Client: The target is the Kringle domain of human hepatocyte growth factor.

Target sequence: CYRGNGKNYMGNLSQTRSGLTCSMWDKNMEDLHRHIFWEPDASKLNENYCRNPDDDAHGPWCYTGNPLIPWDYCPISRC

Starting minibinder: SELEERVMMLMAVLARALDKGMYEDFEFIKELAAELRDIYDNSNYVFTDDERALAERIFAEVEQKDRELAQ

Predicted starting complex, target first:
Amino acid sequence: CYRGNGKNYMGNLSQTRSGLTCSMWDKNMEDLHRHIFWEPDASKLNENYCRNPDDDAHGPWCYTGNPLIPWDYCPISRC
Amino acid sequence: SELEERVMMLMAVLARALDKGMYEDFEFIKELAAELRDIYDNSNYVFTDDERALAERIFAEVEQKDRELAQ
């Protein structure tokens, strides 16, 4: 489960609610995410785990590598 | 390949930013969209039909937002 918006979620779920496997977080994204998300700590973005770097009100999410659903939320319940 | 990885990264990040209305640094968004446009127009990367549709949606949404901000 996650608390608040899940900004501190550090679990290992790697599948979206739509059943897609999350893509790996790319270290080359760090500068992109810093400019867009204003989030300086890309170290939270590891492996292909669901994360919430931009404090989305609906919880952790990931990129999918699928152009039909380029990103989606993960099926993680609030605590 | 590096180009394939870059294309997927650009489209994914741009799609997320546009879907969530993350326009605080819109000039940076436009720079990324311009890079994607250059790849789309000038490279040997072959977009699938689904990838093409996403890229064109990104271009249209960025252009629309640019027009809105120019008012």

Consultant: Every structure and binding outcome here is predicted, and none is measured.

Client: Is binding gained or reduced with Arg16→Ile and Asp25→Leu in the binder?

Consultant: Reduced, by prediction, so the starting design remains the parent. Arg16, in helix 1, forms salt bridges with target Asp54 and Asp56 and lies against target Trp61, Tyr63 and Trp71. Isoleucine keeps only the aromatic contacts. Binder Lys20 picks up Asp54, and Leu25 in the loop meets target Ile36 and Trp38, but the lost charge probably outweighs both.

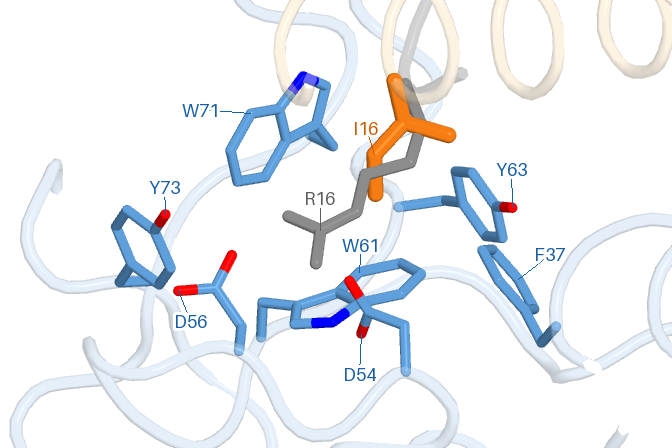
Arg16→Ile, with the old side chain gray, the new one orange, and target residues, including Asp54, Asp56 and Trp61, blue. Only one of the repeated predictions is pictured each time, with dashes for its possible hydrogen bonds; some don't hold up in repeat predictions, and the text doesn't count them.

Client: Is binding enhanced by the candidate with Met9→Leu and Asp25→Asn?

Consultant: No, predicted binding is essentially unaltered, and the parent stays. In helix 1, leucine covers target Asn28, Met29 and Leu32 just as methionine does. Asp25 only grazes target His35 and Trp38, while asparagine hydrogen-bonds to the His35 backbone and rests on Trp38, without evident benefit.

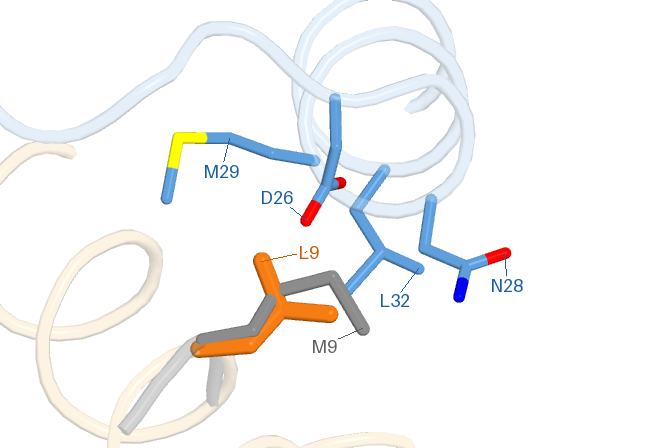
Met9→Leu beside target Asn28, Met29 and Leu32.

Client: I'm thinking about Glu24→Gly with Asp25→Asn. Worth it?

Consultant: Not for binding; no difference is expected, so neither is kept. Binder loop position 24 only brushes target Trp38 with or without its side chain, and Asn25 again reaches the backbone of target His35.

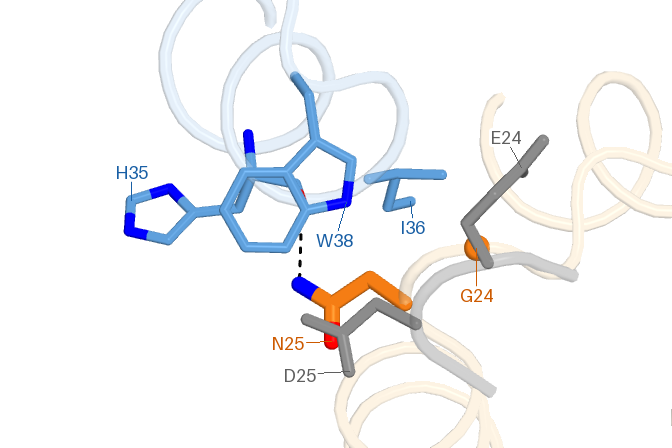
Glu24→Gly and Asp25→Asn near target His35, Ile36 and Trp38.

Client: Is it true that Met9→Leu, Val13→Ile and Phe28→Tyr would leave binding unaffected?

Consultant: Yes, essentially unaffected in the prediction, and the parent stands. In helix 1, Ile13 extends valine's contact with target Leu32 to His33 and Ile36. Leu9 keeps its partners, and Tyr28 in helix 2 covers target Leu32, His35 and Ile36 like phenylalanine. This patch seems to tolerate similar side chains.

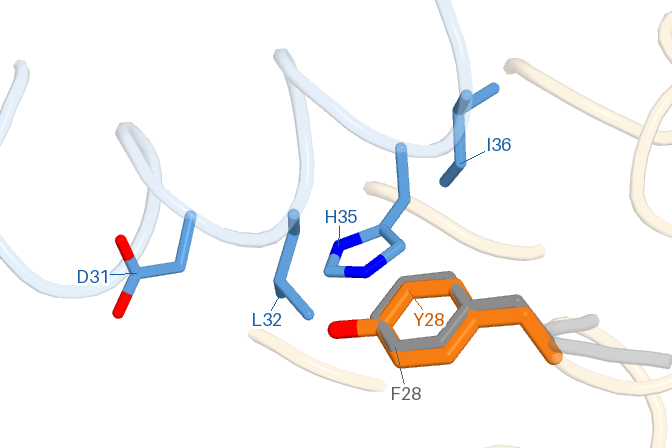
Phe28→Tyr beside target Leu32, His35 and Ile36.

Client: Do Arg16→Trp and Met22→Phe disrupt the binder's association with the target?

Consultant: Yes, predicted association is severely disrupted, and both are dropped. In the parent, loop residue Met22 touches target Ile36, Phe37 and Asp54. The candidate has no reliable placement, so its contacts are unknown, but tryptophan cannot supply arginine's salt bridges.

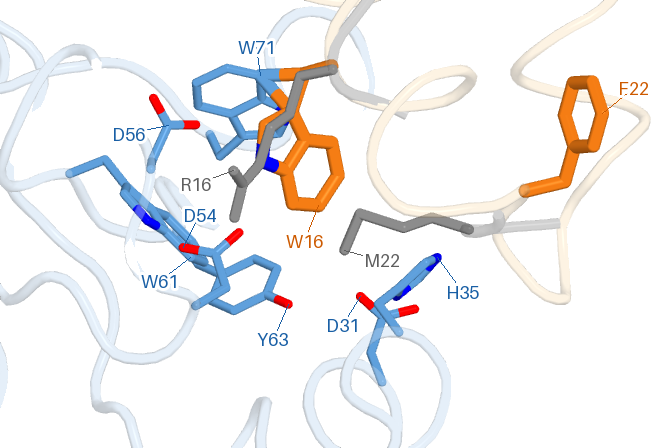
Arg16→Trp and Met22→Phe, with the parent overlaid on the new pose, near target Asp54, Asp56 and Trp71.

Client: Is binding gained or reduced with Glu4→Arg, Ala17→Ile and Asp25→Asn?

Consultant: Gained, by prediction, and this becomes the parent. In helix 1, Ala17 hardly reaches target Ile36, whereas isoleucine settles against it. Asn25 bonds to the backbone of target His35, and position 4 makes no lasting contact either way. Since Asn25 brings no gain in earlier candidates, the new hydrophobic contact is a plausible cause, though it isn't isolated.

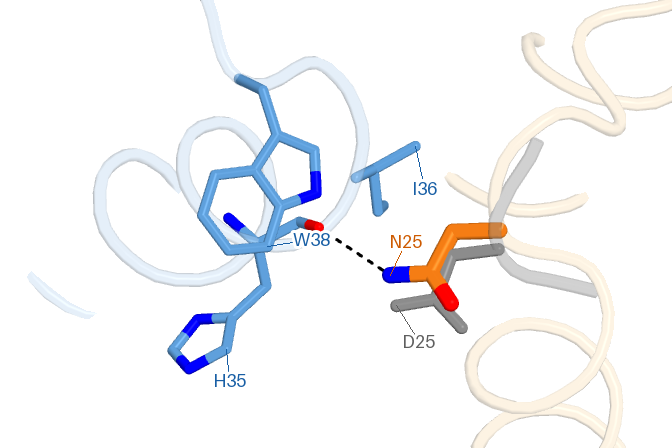
Asp25→Asn beside target His35, Ile36 and Trp38.

Client: Is binding enhanced by Arg6→Met, Ala12→Arg and Arg16→Asn?

Consultant: No, predicted binding is greatly diminished, so the parent stays. No trustworthy pose emerges. Binder Arg6 has no stable contact to lose, but Ala12 sits against target Tyr63, where arginine may not fit, and Asn16 lacks the charge to pair with the target's aspartates.

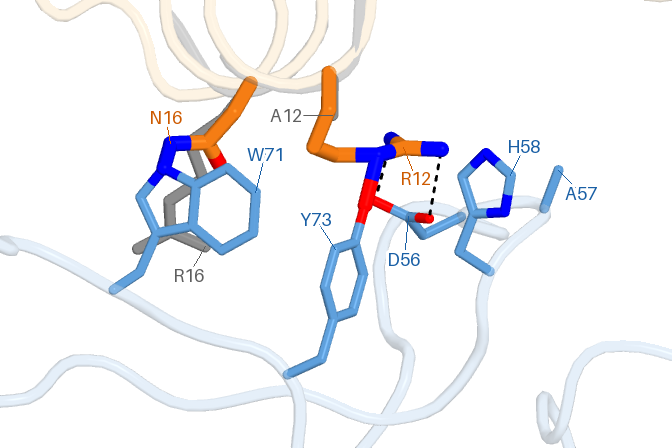
Ala12→Arg and Arg16→Asn, with the parent overlaid on the new pose, near target Asp56, His58 and Trp71.

Client: Would Ala12→Ile, Phe28→Val and Leu54→Asn be worth making?

Consultant: Probably not; binding is predicted to fall sharply, and none is kept. Ile12 adds target Pro70 to its Tyr63 contact, but Val28 loses target Leu32. In helix 3, Leu54 covers target Pro67 and Pro70, while asparagine merely skims Pro67. Uncovering those nonpolar rings may hurt, as may crowding at binder position 12.

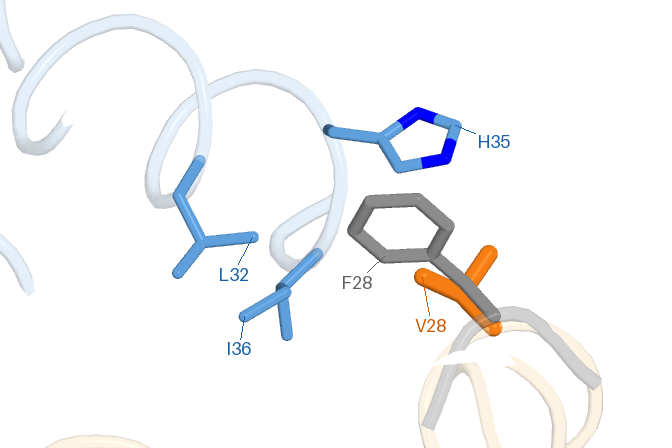
Phe28→Val beside target Leu32, His35 and Ile36.

Client: Is it true that Lys20→Asn with Phe28→Tyr would leave binding unaffected?

Consultant: No, predicted binding drops steeply, with no dependable pose, and the parent stands. Lys20, in helix 1, pairs with target Asp56, lies along Trp71 and hydrogen-bonds to Tyr73. Tyr28 is tolerated in an earlier candidate, so suspicion falls on losing the long, charged lysine.

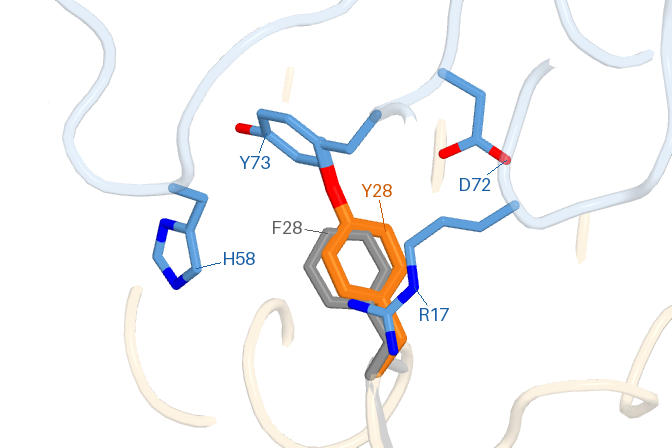
Phe28→Tyr, with the parent overlaid on the new pose, near target Arg17, His58 and Tyr73.

Client: Do Ala12→Leu, Arg16→Phe and Ile17→Tyr disrupt association?

Consultant: Yes, severely, according to the prediction, so all are discarded. The binder cannot be placed with confidence. Phenylalanine removes the charge facing the target's aspartates, and larger side chains at binder positions 12 and 17 may crowd target Tyr63 and Ile36.

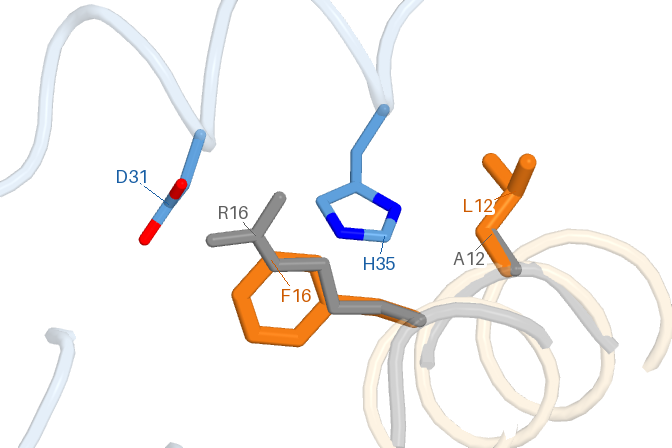
Arg16→Phe and Ala12→Leu, with the parent overlaid on the new pose, near target Asp31 and His35.

Client: Is binding gained or reduced with Met22→Leu and Asp49→Pro?

Consultant: Neither; predicted binding is about the same, and the parent stays. Leucine takes over methionine's contacts with target Phe37 and Asp54. Binder position 49, in helix 3, has no consistent target partner before or after.

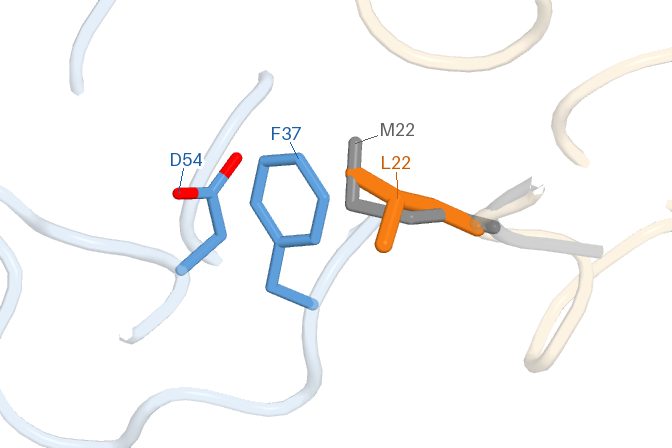
Met22→Leu beside target Phe37 and Asp54.

Client: Is binding enhanced by Glu2→Met, Met22→Leu and Gln64→Glu?

Consultant: Yes, enhanced in the prediction, and all three enter the parent. Leu22 again preserves the contacts with target Phe37 and Asp54, while binder positions 2 and 64 have no steady hold on the target. The contacts don't explain this gain.

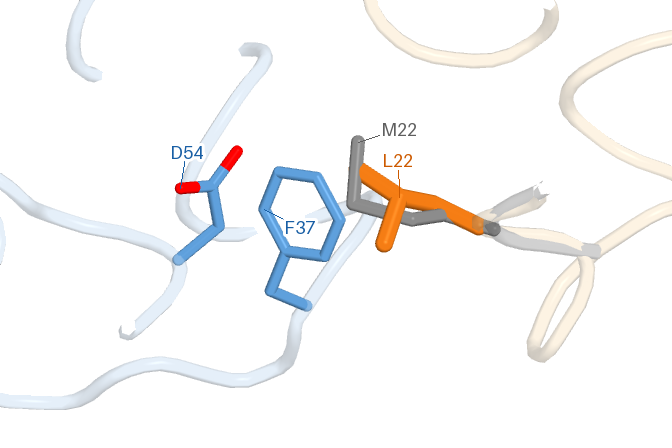
Met22→Leu with target Phe37 and Asp54.

Client: I'm considering Asp49→Pro with Glu63→Pro. Worth it?

Consultant: Not for binding; no shift is expected, and neither is kept. Neither helix 3 position engages the target. Proline can distort a helix, and some packing elsewhere disappears, including binder Arg16 against target Tyr63, at no apparent cost.

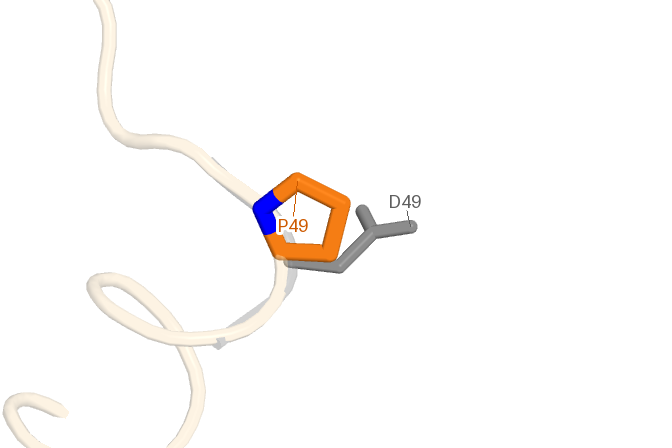
Asp49→Pro, with no target residue close enough to draw.

Client: Would Arg16→Asn, Asp50→Phe and Glu51→Ile leave binding unaffected?

Consultant: No, computed binding drops heavily, and the parent stands. In its helix 3, Asp50 touches target Pro67 and Leu68, and Glu51 touches Pro67. The candidate's pose is too uncertain to read. Every candidate lacking Arg16 fares worse, which implicates the salt bridges, although Arg16 is never changed alone.

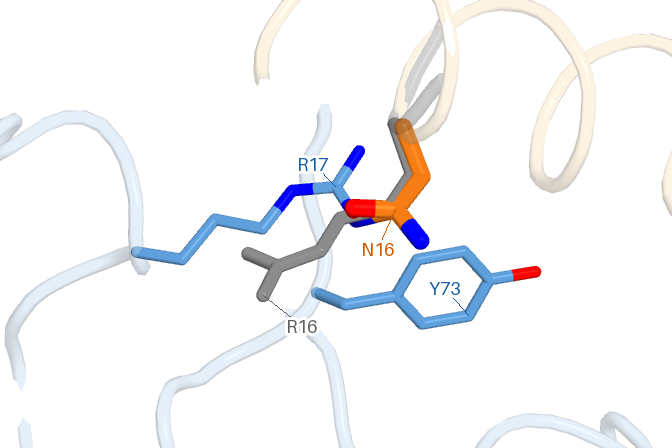
Arg16→Asn, with the parent overlaid on the new pose, near target Arg17 and Tyr73.

Client: Do Asp49→Pro and Ala60→Arg disrupt association?

Consultant: No, predicted association is slightly promoted, making this the parent. Neither helix 3 position holds a target contact before or after, so the interface offers no explanation.

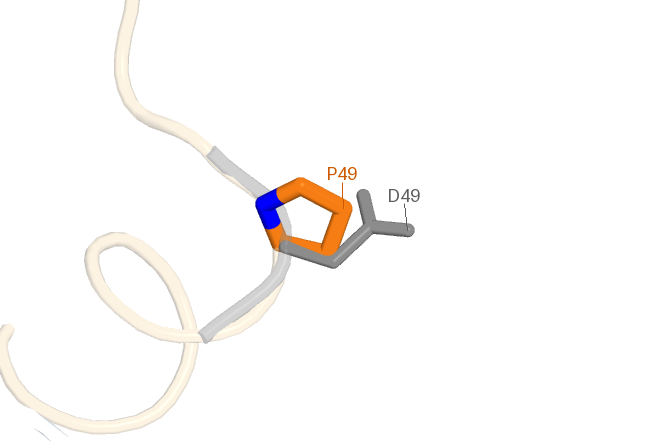
Asp49→Pro in the binder, with no target residue within drawing range.

Client: Is binding gained or reduced with Met9→Leu and Asp50→Met?

Consultant: Reduced, by prediction, so both are dropped. Each keeps its target neighbors, while binder Val13 loses target Tyr63 and binder Ile17 gains target Phe37. Leu9 is tolerated earlier, which points toward Met50, but the contacts don't show why.

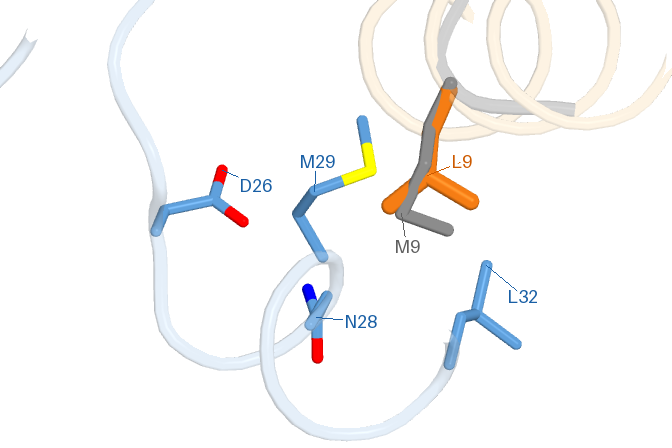
Met9→Leu near target Asn28, Met29 and Leu32.

Client: Is binding enhanced by Asp19→Glu, Leu22→Gln and Glu51→Gln?

Consultant: No, modelled binding is essentially unaltered, and the parent stays. Glu19, in helix 1, retains aspartate's hydrogen bond to target Trp71, and Gln51 still touches target Pro67. Gln22 stays on target Phe37 and hydrogen-bonds to Asp54, perhaps only replacing bonds to water.

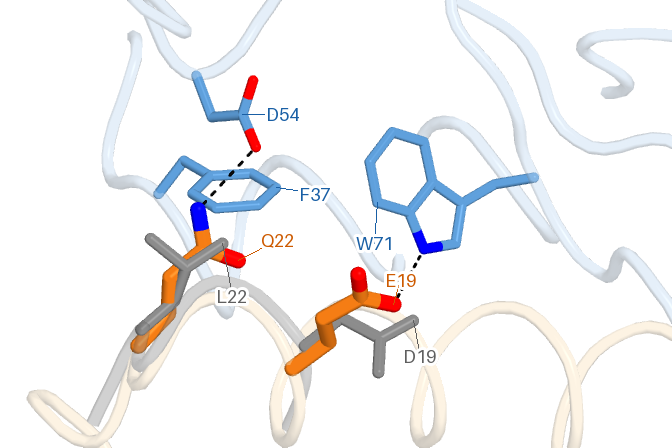
Leu22→Gln and Asp19→Glu beside target Phe37, Asp54 and Trp71.

Client: What about Met2→Glu, Leu22→Gln and Arg57→Lys? Worth it?

Consultant: Probably not; binding is predicted to fall, so none is kept. Gln22 bonds to target Asp54 and binder Asn25 leaves target Trp38, but both also happen in the previous candidate. Binder positions 2 and 57 lack stable target contacts, leaving the loss unexplained.

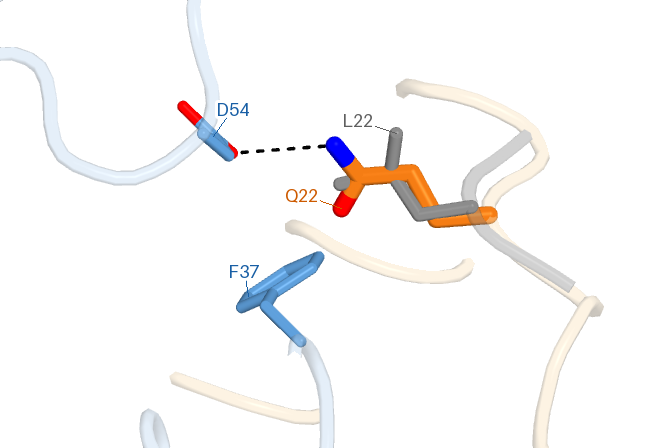
Leu22→Gln beside target Phe37 and Asp54.

Client: Is it true that Phe28→Gln and Leu32→Val in the binder would leave binding unaffected?

Consultant: No, predicted binding rises slightly, and both helix 2 changes are kept. Gln28 retains target His35 but gives up target Leu32 and Ile36. Val32 keeps target Leu32 and adds Ile36. Elsewhere, binder Met8 gains target Asn66 and Pro67, and binder Asn25 loses its bond to His35. A small resettling may account for the gain.

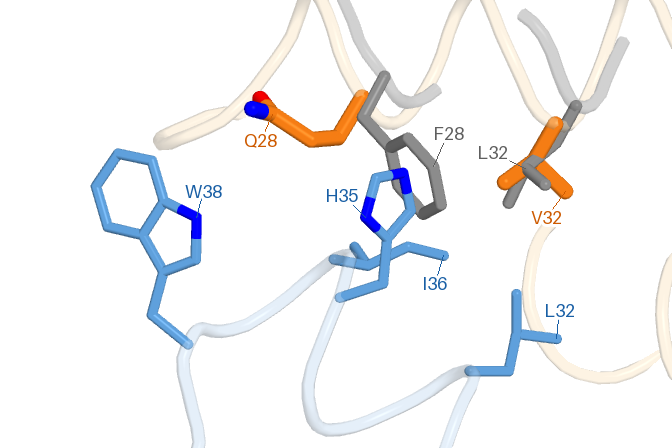
Phe28→Gln and Leu32→Val near target Leu32, His35, Ile36 and Trp38.

Client: Which design is best overall?

Consultant: That last candidate, predicted to bind far better than the start. It carries Glu2→Met, Glu4→Arg, Ala17→Ile, Met22→Leu, Asp25→Asn, Phe28→Gln, Leu32→Val, Asp49→Pro, Ala60→Arg and Gln64→Glu.

Final sequence: SMLRERVMMLMAVLARILDKGLYENFEQIKEVAAELRDIYDNSNYVFTPDERALAERIFREVEEKDRELAQ

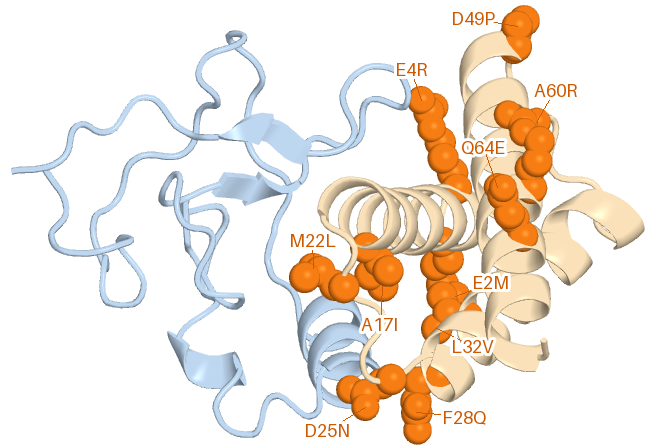
The final complex, with the target pale blue, the binder pale orange, and side chains differing from the start as orange spheres.

Client: What does this target want from a binder?

Consultant: The predictions favor long, positive side chains at binder positions 16 and 20, where arginine and lysine reach the target's acidic Asp54 and Asp56 site along its aromatic rings. Beside them, aspartate or glutamate at binder position 19 hydrogen-bonds to target Trp71.

Around that center, they favor modest nonpolar side chains on the binder: methionine or leucine at 9 on target Met29 and Leu32, Ala12 on Tyr63, Ile17 and Val32 on Ile36, Leu22 on Phe37, and Met8 and Leu54 on the loop around Pro67. Polar Asn25 and Gln28 suit the edge near target His35 and Ile36.

They disfavor replacing binder Arg16 or Lys20, enlarging Ala12, making Leu54 polar, or making Asp50 hydrophobic. Each warning is inferred from combined changes, and extra contacts alone often bring no predicted gain.